The target was a pentatricopeptide repeat-containing protein from oak (Quercus). The site lay mostly on helices and mixed charged side chains with nonpolar ones. The binder was a nanobody, numbered here sequentially along its chain rather than by an antibody scheme.

Target sequence: MKVDGIKPDIVCYTTAFKGAIVEGDFGKADGTFDELLVLGLVPNVFTYNVYIYGLCKQNSMEAGIKVIGSMEELGCKPNMITYNTLLDAFSKAGELSRTRKLVRDMGNKSVEFNFRTYRIMLKGLFGEGETMVACVLSEKMLDKFYCPQCETFDEVMFGLGQKGLVCNAMELMQKIIGKNVTLGLWPGKPCSLALDLNLAFQILF

Starting nanobody: EVQLVESGGGLVQAGESLRLSCAASGSILEIDYMGWYRQPPGKQREGVAAIYSNGRIKYAESVKGRFAISKANAKNTVYLQMNSLRPEDTAVYYCKVIEGIDPYWGQGTQVTVSS

This is the structural model for those sequences.
């Protein structure tokens, strides 16, 4: 995309690149990125994050990891958005082992974890029988963040109920209520069993 | 990667005491949970005591008042002081540590209590 009499810059090319990826036109995206490099423009962290997003949409998460390595070699430091994009893709794909490796890499490089990072980590634990790990992580999230709405804790409460861990479910629910966190439990179905097990406790507090 | 080494197990008589320790080493970022589990002969592994990142301590009902869990943060070490031991406390005791979404288990240490 060029405008007559104006020399396109990195922002213009990154915008066109993002547009092509959003449209699913990966051939156009590749061409736009190649043209950006041919013109001697230097991709910034935002440009690379869009690239990694496009790779994740194509289920090419291993290529996304290689882009992190390339970013570092070129002096462009991956940030929280860089990691969260890949973490979300691996978590949705059920790749807990790779999610763990990427979380550890993120921590080793002192990239700050936000609430979304913790949510992705928590969702990645579902289906692996890691209910106690999810419970410990949930308590940490409730201590660290203000969480006015968090449907993610519904799934943890449901998992605790399914495993018969009633005492753990009651303790977590009490902490959720004490923090004034709004759950999806009242309209949602996934946590109805945990709600039933804690009905009297929930009413009292 | 985190590695756990338990120590302090052994053979004792009923009514005696033992102190278990578990030292975490390797590439450690932030430990969120440290705890002890045990596996009695022919039974499933069960929780014994735990310390959470906020300092909260939890005990199994069967050991309350007899066992005490503590930790030394500077050494990344958790301890289990076991007093008034009974033959039913005989088990392999395991250390568990959670860092982020990574659970780690020790190899276990045998505790045998004779009457």
């Amino acid at each position: 995309m060029k405008v007559d009499g104006i020399k396109p810059d990195i922002v213009c090319y990154t915008t066109a690149f993002k547009g092509a990826i959003v449209e699913g036109d990966f051939g156009k995206a590749d061409g736009t990125f190649d043209e950006l490099l041919v013109l001697g423009l230097v991709p910034n962290v935002f440009t690379y994050n869009v690239y990694i997003y496009g790779l994740c949409k194509q289920n090419s998460m291993e290529a996304g990891i290689k882009v992190i390595g390339s970013m570092e070699e070129l002096g462009c430091k991956p940030n929280m958005i860089t990691y969260n994009t890949l973490l979300d893709a691996f978590s949705k794909a059920g790749e807990l082992s790779r999610t763990r490796k990427l979380v550890r890499d993120m921590g080793n490089k002192s990239v700050e974890f936000n609430f979304r990072t913790y949510r992705i980590m928590l969702k990645g634990l579902f289906g692996e029988g890691e209910t106690m790990v999810a419970c410990v992580l949930s308590e940490k999230m409730l201590d660290k963040f203000y969480c006015p709405q968090c449907e993610t804790f519904d799934e943890v409460m449901f998992g605790l109920g399914q495993k018969g861990l009633v005492c753990n479910a009651m303790e977590l629910m009490q902490k959720i209520i004490g923090k004034n966190v709004t759950l999806g439990l009242w309209p949602g179905k996934p946590c109805s069993l945990a709600l039933d097990l804690n009905l009297a406790f929930q009413i009292l507090f | 990667e985190v590695q756990l080494v338990e120590s302090g197990g052994g053979l004792v008589q009923a009514g005696e005491s033992l102190r278990l320790s578990c030292a975490a080493s390797g590439s450690i970022l932030e430990i969120d949970y440290m705890g002890w589990y045990r596996q009695p002969p022919g039974k499933q592994r069960e929780g014994v005591a735990a310390i959470y990142s906020n300092g909260r301590i939890k005990y199994a009902e069967s050991v309350k008042g007899r066992f005490a869990i503590s930790k030394a943060n500077a050494k990344n070490t958790v301890y289990l002081q076991m007093n008034s031991l009974r033959p039913e406390d005989t088990a392999v005791y395991y250390c568990k540590v959670i860092e982020g979404i990574d659970p780690y288990w020790g190899q276990g240490t045998q505790v045998t209590v004779s009457s």

All structures and binding effects here were computed, not measured, and may be mistaken. Each step edited the reference, meaning the best design so far, and was compared with it.

Step 1, Y52G in CDR2, was predicted to impair binding greatly. The binder's Tyr52 had only grazed the target's Val136 and Glu139, yet with glycine no reliable complex emerged. Such light contact does not explain the loss; the ring may have supported its own loop.

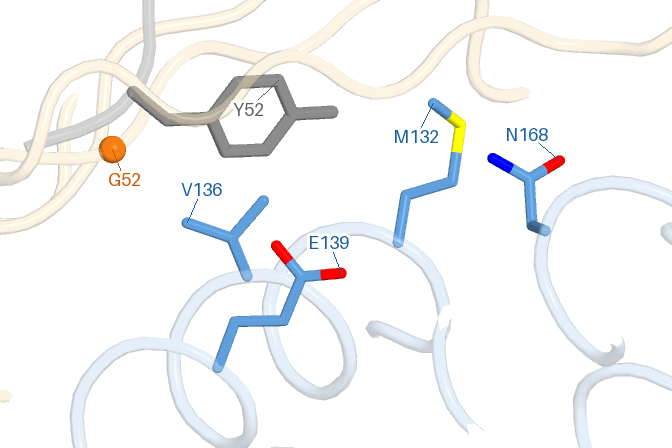
Y52G near the target's Met132, Val136 and Glu139, with the old side chain gray, the new residue orange and the target's residues blue. Each close-up shows one of several predicted models, with close polar atoms joined by dashes; the description keeps to bonds found in a majority of the models.

Step 2, S27L/Y52F/D102Y, gave a much poorer predicted binder. In CDR1, Ser27 had made a backbone hydrogen bond to the target's Arg104, and in CDR3, Asp102 had formed salt bridges with the target's Arg100 and Arg104. The variant could not be placed with confidence. Losing an acid beside arginines was a plausible cause, but no edit was isolated.

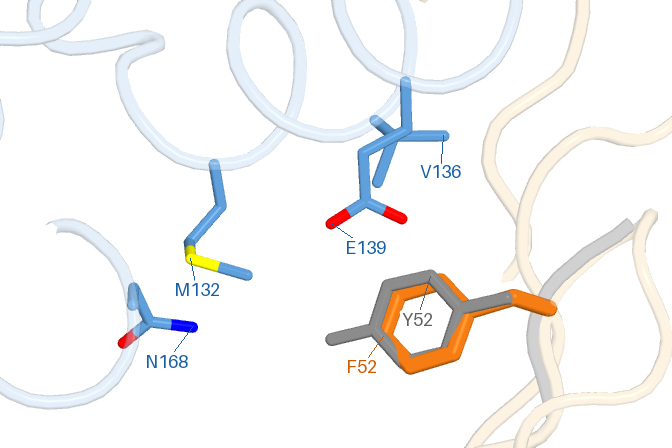
Y52F laid onto the earlier design's pose, near the target's Met132, Val136 and Glu139.

With Y33R/Y52H, step 3 was far less likely to bind, by the model. The binder's Tyr33, in CDR1, had rested against the target's Val136, a nonpolar partner ill suited to a charge. The variant's position was uncertain, and either edit could have been responsible.

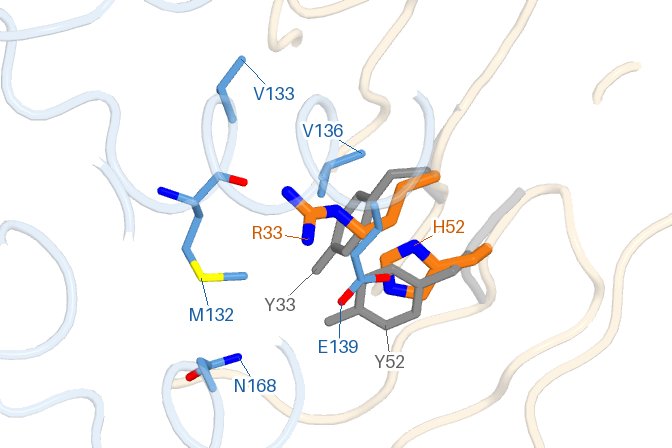
Y33R/Y52H laid onto the earlier design's pose, beside the target's Val133, Val136 and Glu139.

In step 4, L29R/Y33V, predicted affinity decreased sharply. The binder's Leu29, in CDR1, had lain over the target's Gly107. Arginine there might have been repelled by the target's nearby Arg104, while valine shortened the reach of position 33. No dependable structure was available to check either idea.

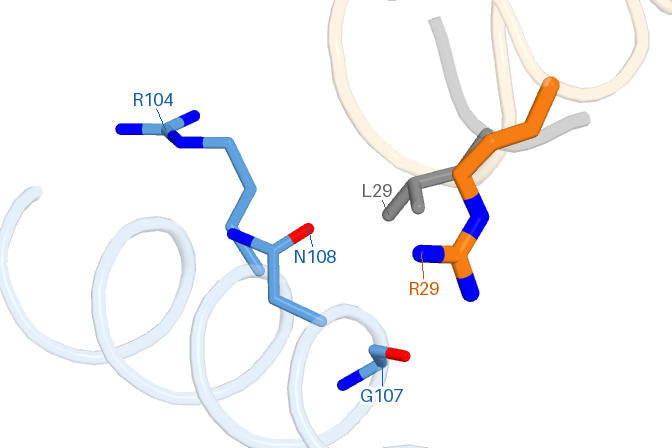
L29R beside the target's Arg104, Gly107 and Asn108.

Step 5, I101Y in CDR3, was predicted to bind much worse. Ile101 had nestled among the target's Thr99, Arg100, Met121 and Leu125, with a backbone hydrogen bond to Arg100. Tyrosine yielded no trustworthy complex, perhaps because its hydroxyl found no partner in this largely nonpolar pocket.

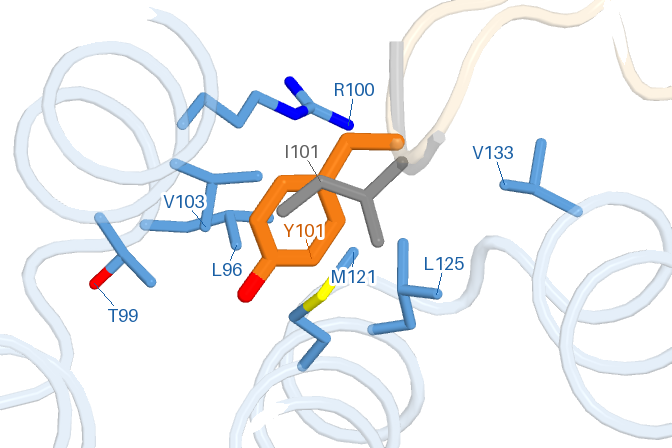
I101Y among the target's Thr99, Arg100, Met121 and Leu125.

Step 6, E30N in CDR1, made a poorer predicted binder. Glu30 had formed a salt bridge with the target's Lys140, whereas the shorter, neutral asparagine held no lasting contact. That charge pair probably contributed, and the starting design remained the reference.

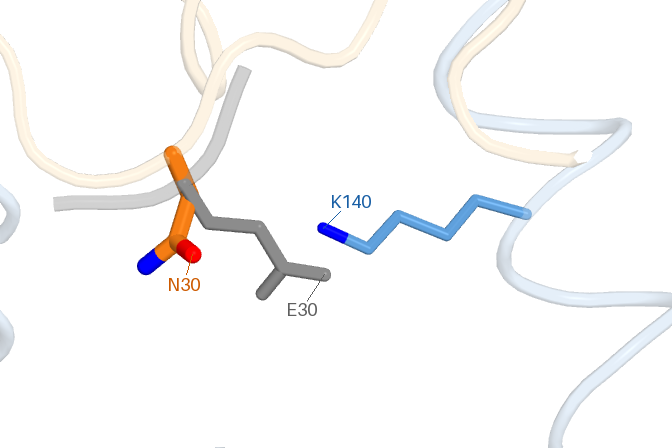
E30N near the target's Lys140.

Step 7, I101F, was predicted to improve binding, and the variant became the reference. Phenylalanine kept the backbone bond to the target's Arg100 and its contact with Met121, and now also met Val103, Phe113, Tyr118 and Leu137. The binder's Asp102 lost its close packing with Arg100. Since phenylalanine is tyrosine without the hydroxyl, the pocket apparently welcomed a ring provided it was nonpolar.

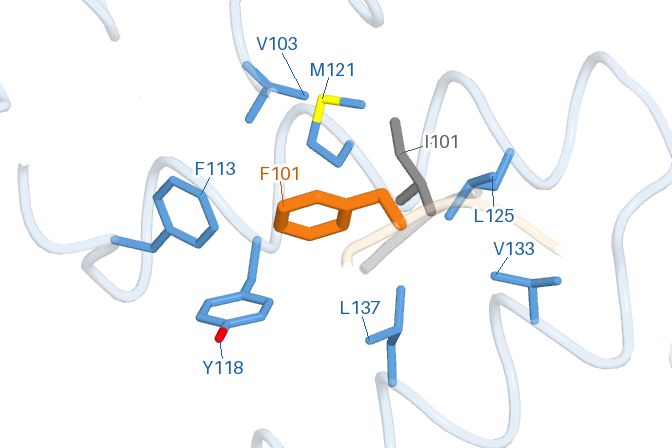
I101F among the target's Val103, Phe113, Tyr118, Met121 and Leu137.

Step 8, Y33L/F101K, was predicted to impair binding severely, and no credible arrangement was found. Lysine replaced the ring in the nonpolar pocket, where burying a charge would be costly. That was a likely cause, although the binder's Tyr33, next to the target's Val136, had changed too.

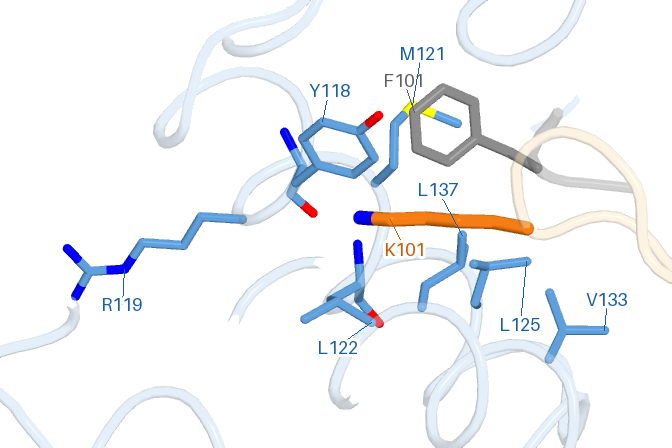
F101K laid onto the earlier design's pose, near the target's Tyr118, Met121 and Leu125.

For step 9, S27A/K96R/G100P, predicted affinity decreased steeply. The binder's Ser27 had by now bonded to the target's Asn108; alanine made a backbone hydrogen bond to Arg104 instead. In CDR3, arginine lost Lys96's faint contact with the target's Met132. Gly100 had brushed the target's Leu137, and proline brushed Val133 and Lys140 as well. These small changes hardly explained the result, though proline may have strained the loop.

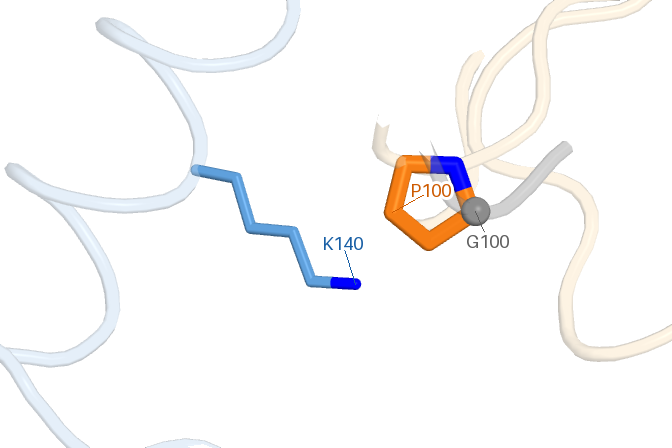
G100P near the target's Lys140.

Step 10, S27Q/G100L, was more likely to bind, by the model, and both edits were carried forward. Leucine gave the binder's position 100 a side chain that lay against the target's Arg104 and Phe113. Glutamine only skimmed the target's Arg104 and Asn108, replacing serine's hydrogen bond. Elsewhere, the binder's Lys58 drew against the target's Glu171, while its Leu29 and Tyr104 lost contacts with the target's Arg104. The added nonpolar surface was a plausible source of the gain, but the edits were not separated.

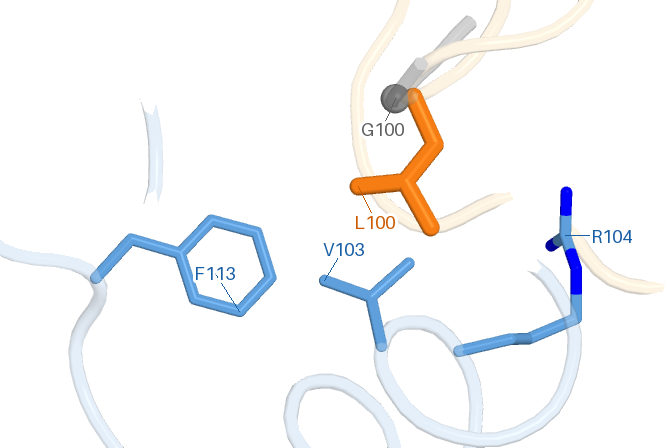
G100L beside the target's Val103, Arg104 and Phe113.

Step 11, D32G/Y33L/E99D, produced a better predicted binder and the new reference. The nanobody shifted on the target. In CDR1, glycine gave up Asp32's salt bridge to the target's Lys140, and Leu33 met Val133 where tyrosine had met Val136. In CDR3, Asp99 kept glutamate's salt bridge to the target's Arg104 and added a backbone hydrogen bond.

The binder's Gln27 and Leu29 also engaged that arginine, and its Tyr52 settled against the target's Met132. Meanwhile the binder's Asn54 and Lys58 lost their links to the target's Asp143 and Glu171, respectively. Credit belonged to the combination, though leucine's acceptance here cast further suspicion on the lysine in step 8.

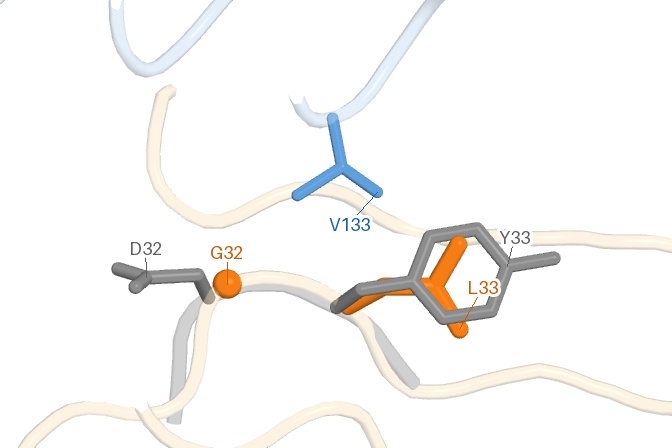
D32G/Y33L near the target's Val133, with the old binder laid onto the new pose.

Step 12, Y52H/R56K/I98T, was predicted to bind far worse, with no convincing placement. Tyr52 had covered the target's Met132, Val133 and Val136. Arg56, also in CDR2, had bridged the target's Glu139 and Glu171, and Ile98 in CDR3 had leaned on Glu130 and Val133. Histidine and threonine offered less nonpolar surface, and lysine lacked arginine's broad charged head; any of these could have mattered.

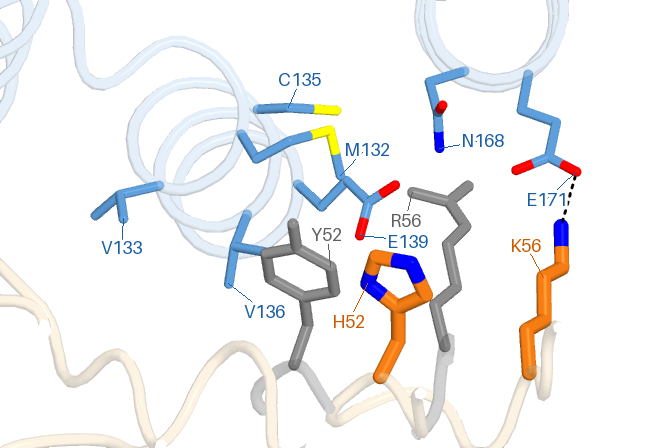
R56K/Y52H near the target's Met132, Val136, Glu139 and Glu171.

Step 13, L29V/K96L, was much less likely to bind, by the model. Leu29 had spanned the target's Arg104, Gly107 and Asn108, but the shorter valine reached only Gly107. Leucine at position 96 could not keep the salt bridge that lysine had by then formed with the target's Glu130. The binder moved, regaining Lys58's bridge to the target's Glu171 but losing the contacts of Gln27 with Asn108 and Tyr52 with Met132.

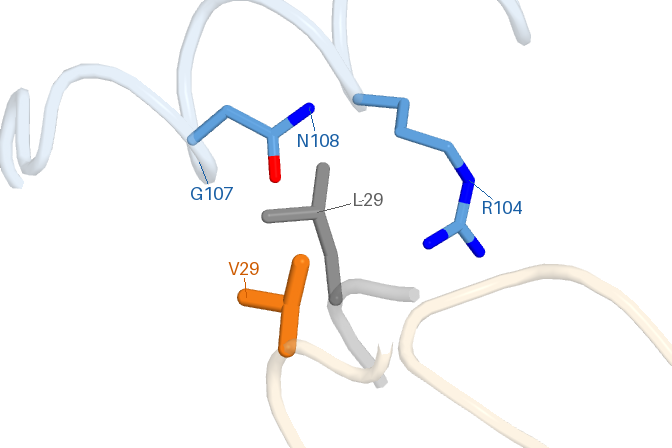
L29V beside the target's Arg104, Gly107 and Asn108.

Step 14, F101A, was predicted to impair binding. The ring had filled a pocket now lined by the target's Leu96, Thr99, Arg100, Val103, Met121, Gly124 and Leu125. Alanine retained only Met121 and Leu125, and the backbone bond to Arg100 disappeared. An underfilled pocket thus seemed to cost less than the tyrosine of step 5, although the references differed.

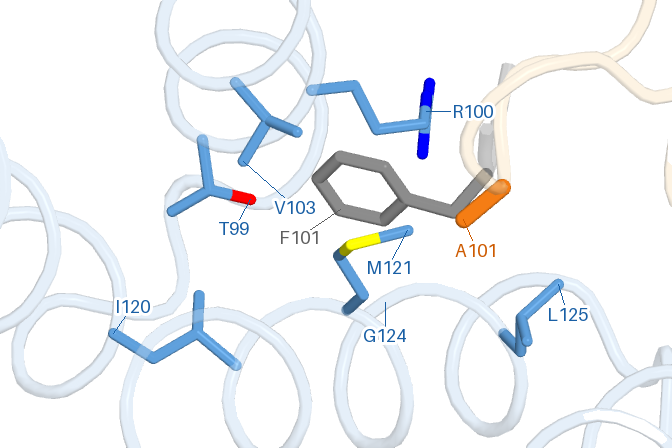
F101A among the target's Arg100, Val103, Met121 and Leu125.

With step 15, Y52R/L100V, predicted affinity decreased heavily. Arginine gained a salt bridge to the target's Glu139 and still touched Val136, but abandoned Met132 and Val133. The binder's Leu100 had reached the target's Val103, Arg104, Phe113 and Met121, whereas valine kept only Phe113. The nanobody shifted, and the new charge pair apparently could not repay the lost packing.

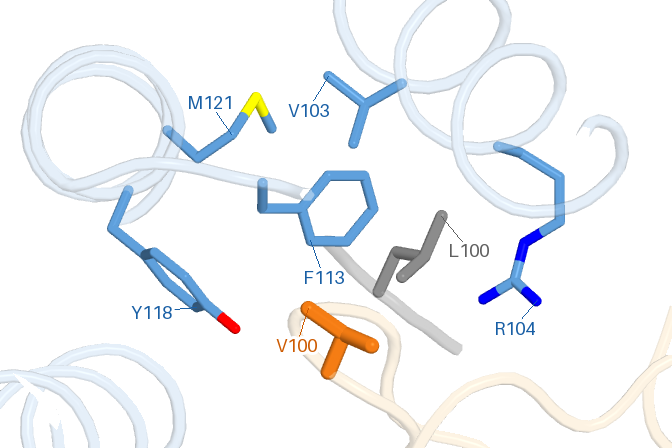
L100V among the target's Val103, Arg104, Phe113 and Met121.

Step 16, L33I, gave a far poorer predicted binder. Both isomers touched the target's Val133, so the contacts offered no explanation. Isoleucine branches closer to the backbone, as does the valine tried in step 4, and that shape may have fitted badly.

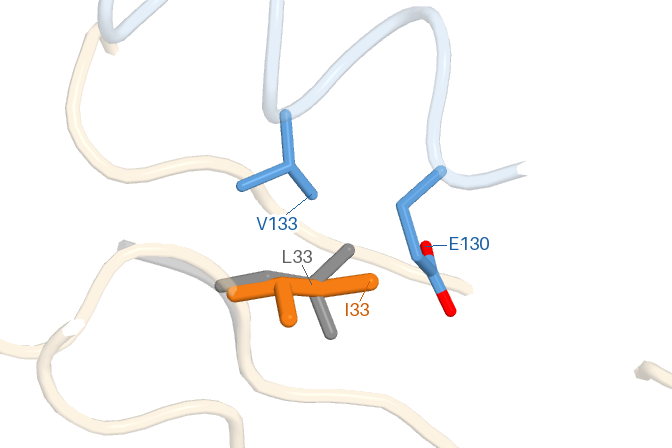
L33I beside the target's Glu130 and Val133.

Step 17, L29F/R56N/K58N, left predicted affinity about the same, and the reference stayed. Phe29 preserved leucine's contacts with the target's Arg104, Gly107 and Asn108. Asn56 lost arginine's bridges to the target's Glu139 and Glu171, and Asn58 merely grazed Met132, where lysine had rested. The binder's Glu30 moved against the target's Lys140, while its Leu100 left Val103. Either the CDR2 salt bridges mattered little or other changes offset their loss.

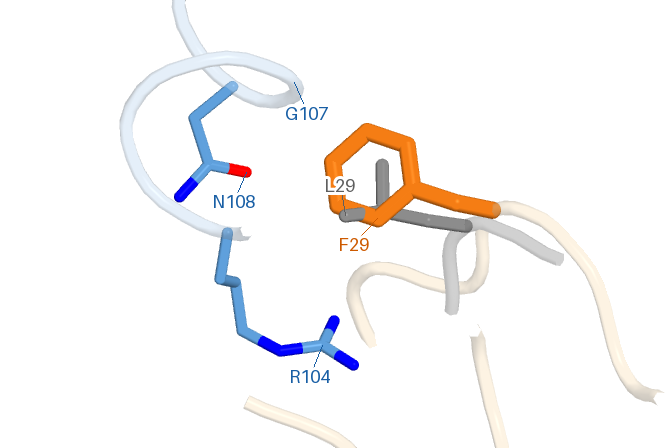
L29F beside the target's Arg104, Gly107 and Asn108.

The best design overall came from step 11 and carried S27Q/D32G/Y33L/E99D/G100L/I101F. It was predicted to bind far better than the start, with a confidently modelled interface.

Final nanobody: EVQLVESGGGLVQAGESLRLSCAASGQILEIGLMGWYRQPPGKQREGVAAIYSNGRIKYAESVKGRFAISKANAKNTVYLQMNSLRPEDTAVYYCKVIDLFDPYWGQGTQVTVSS

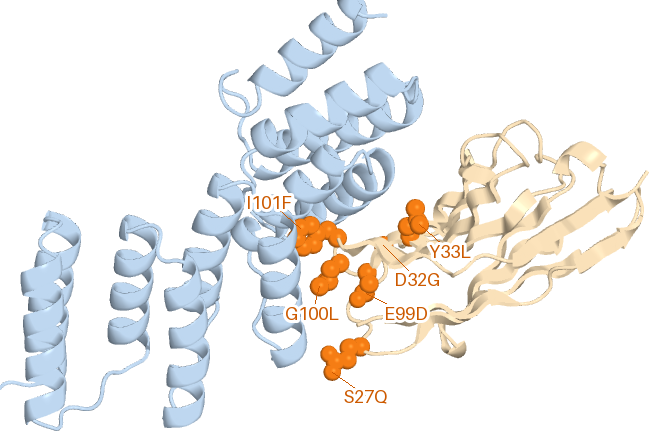
The whole final complex, with the target pale blue, the binder pale orange and the side chains that differ from the start as orange spheres.

The predictions favored a nonpolar CDR3 tip, with Phe101 filling the pocket around the target's Val103, Met121 and Leu125, and Leu100 reaching Phe113. Beside it, the binder's acidic Asp99 and Asp102 paired with the target's Arg104, and Asp102 also with its Arg100. Over the target's Met132, Val133 and Val136, the favored cover was the binder's Tyr52, with Leu33 and Ile98 alongside. Position 29 appeared to suit a large nonpolar residue and position 30 an acid facing the target's Lys140, while the positive charges at 56 and 58 looked more negotiable.

The model disfavored tyrosine or alanine at binder position 101, glycine at 52, isoleucine at 33 and asparagine at 30. Lysine at 101, proline at 100, valine at 29 or 100, the other replacements of Tyr52 and the loss of Asp102 or Lys96 were also suspect, though each was seen only alongside other edits.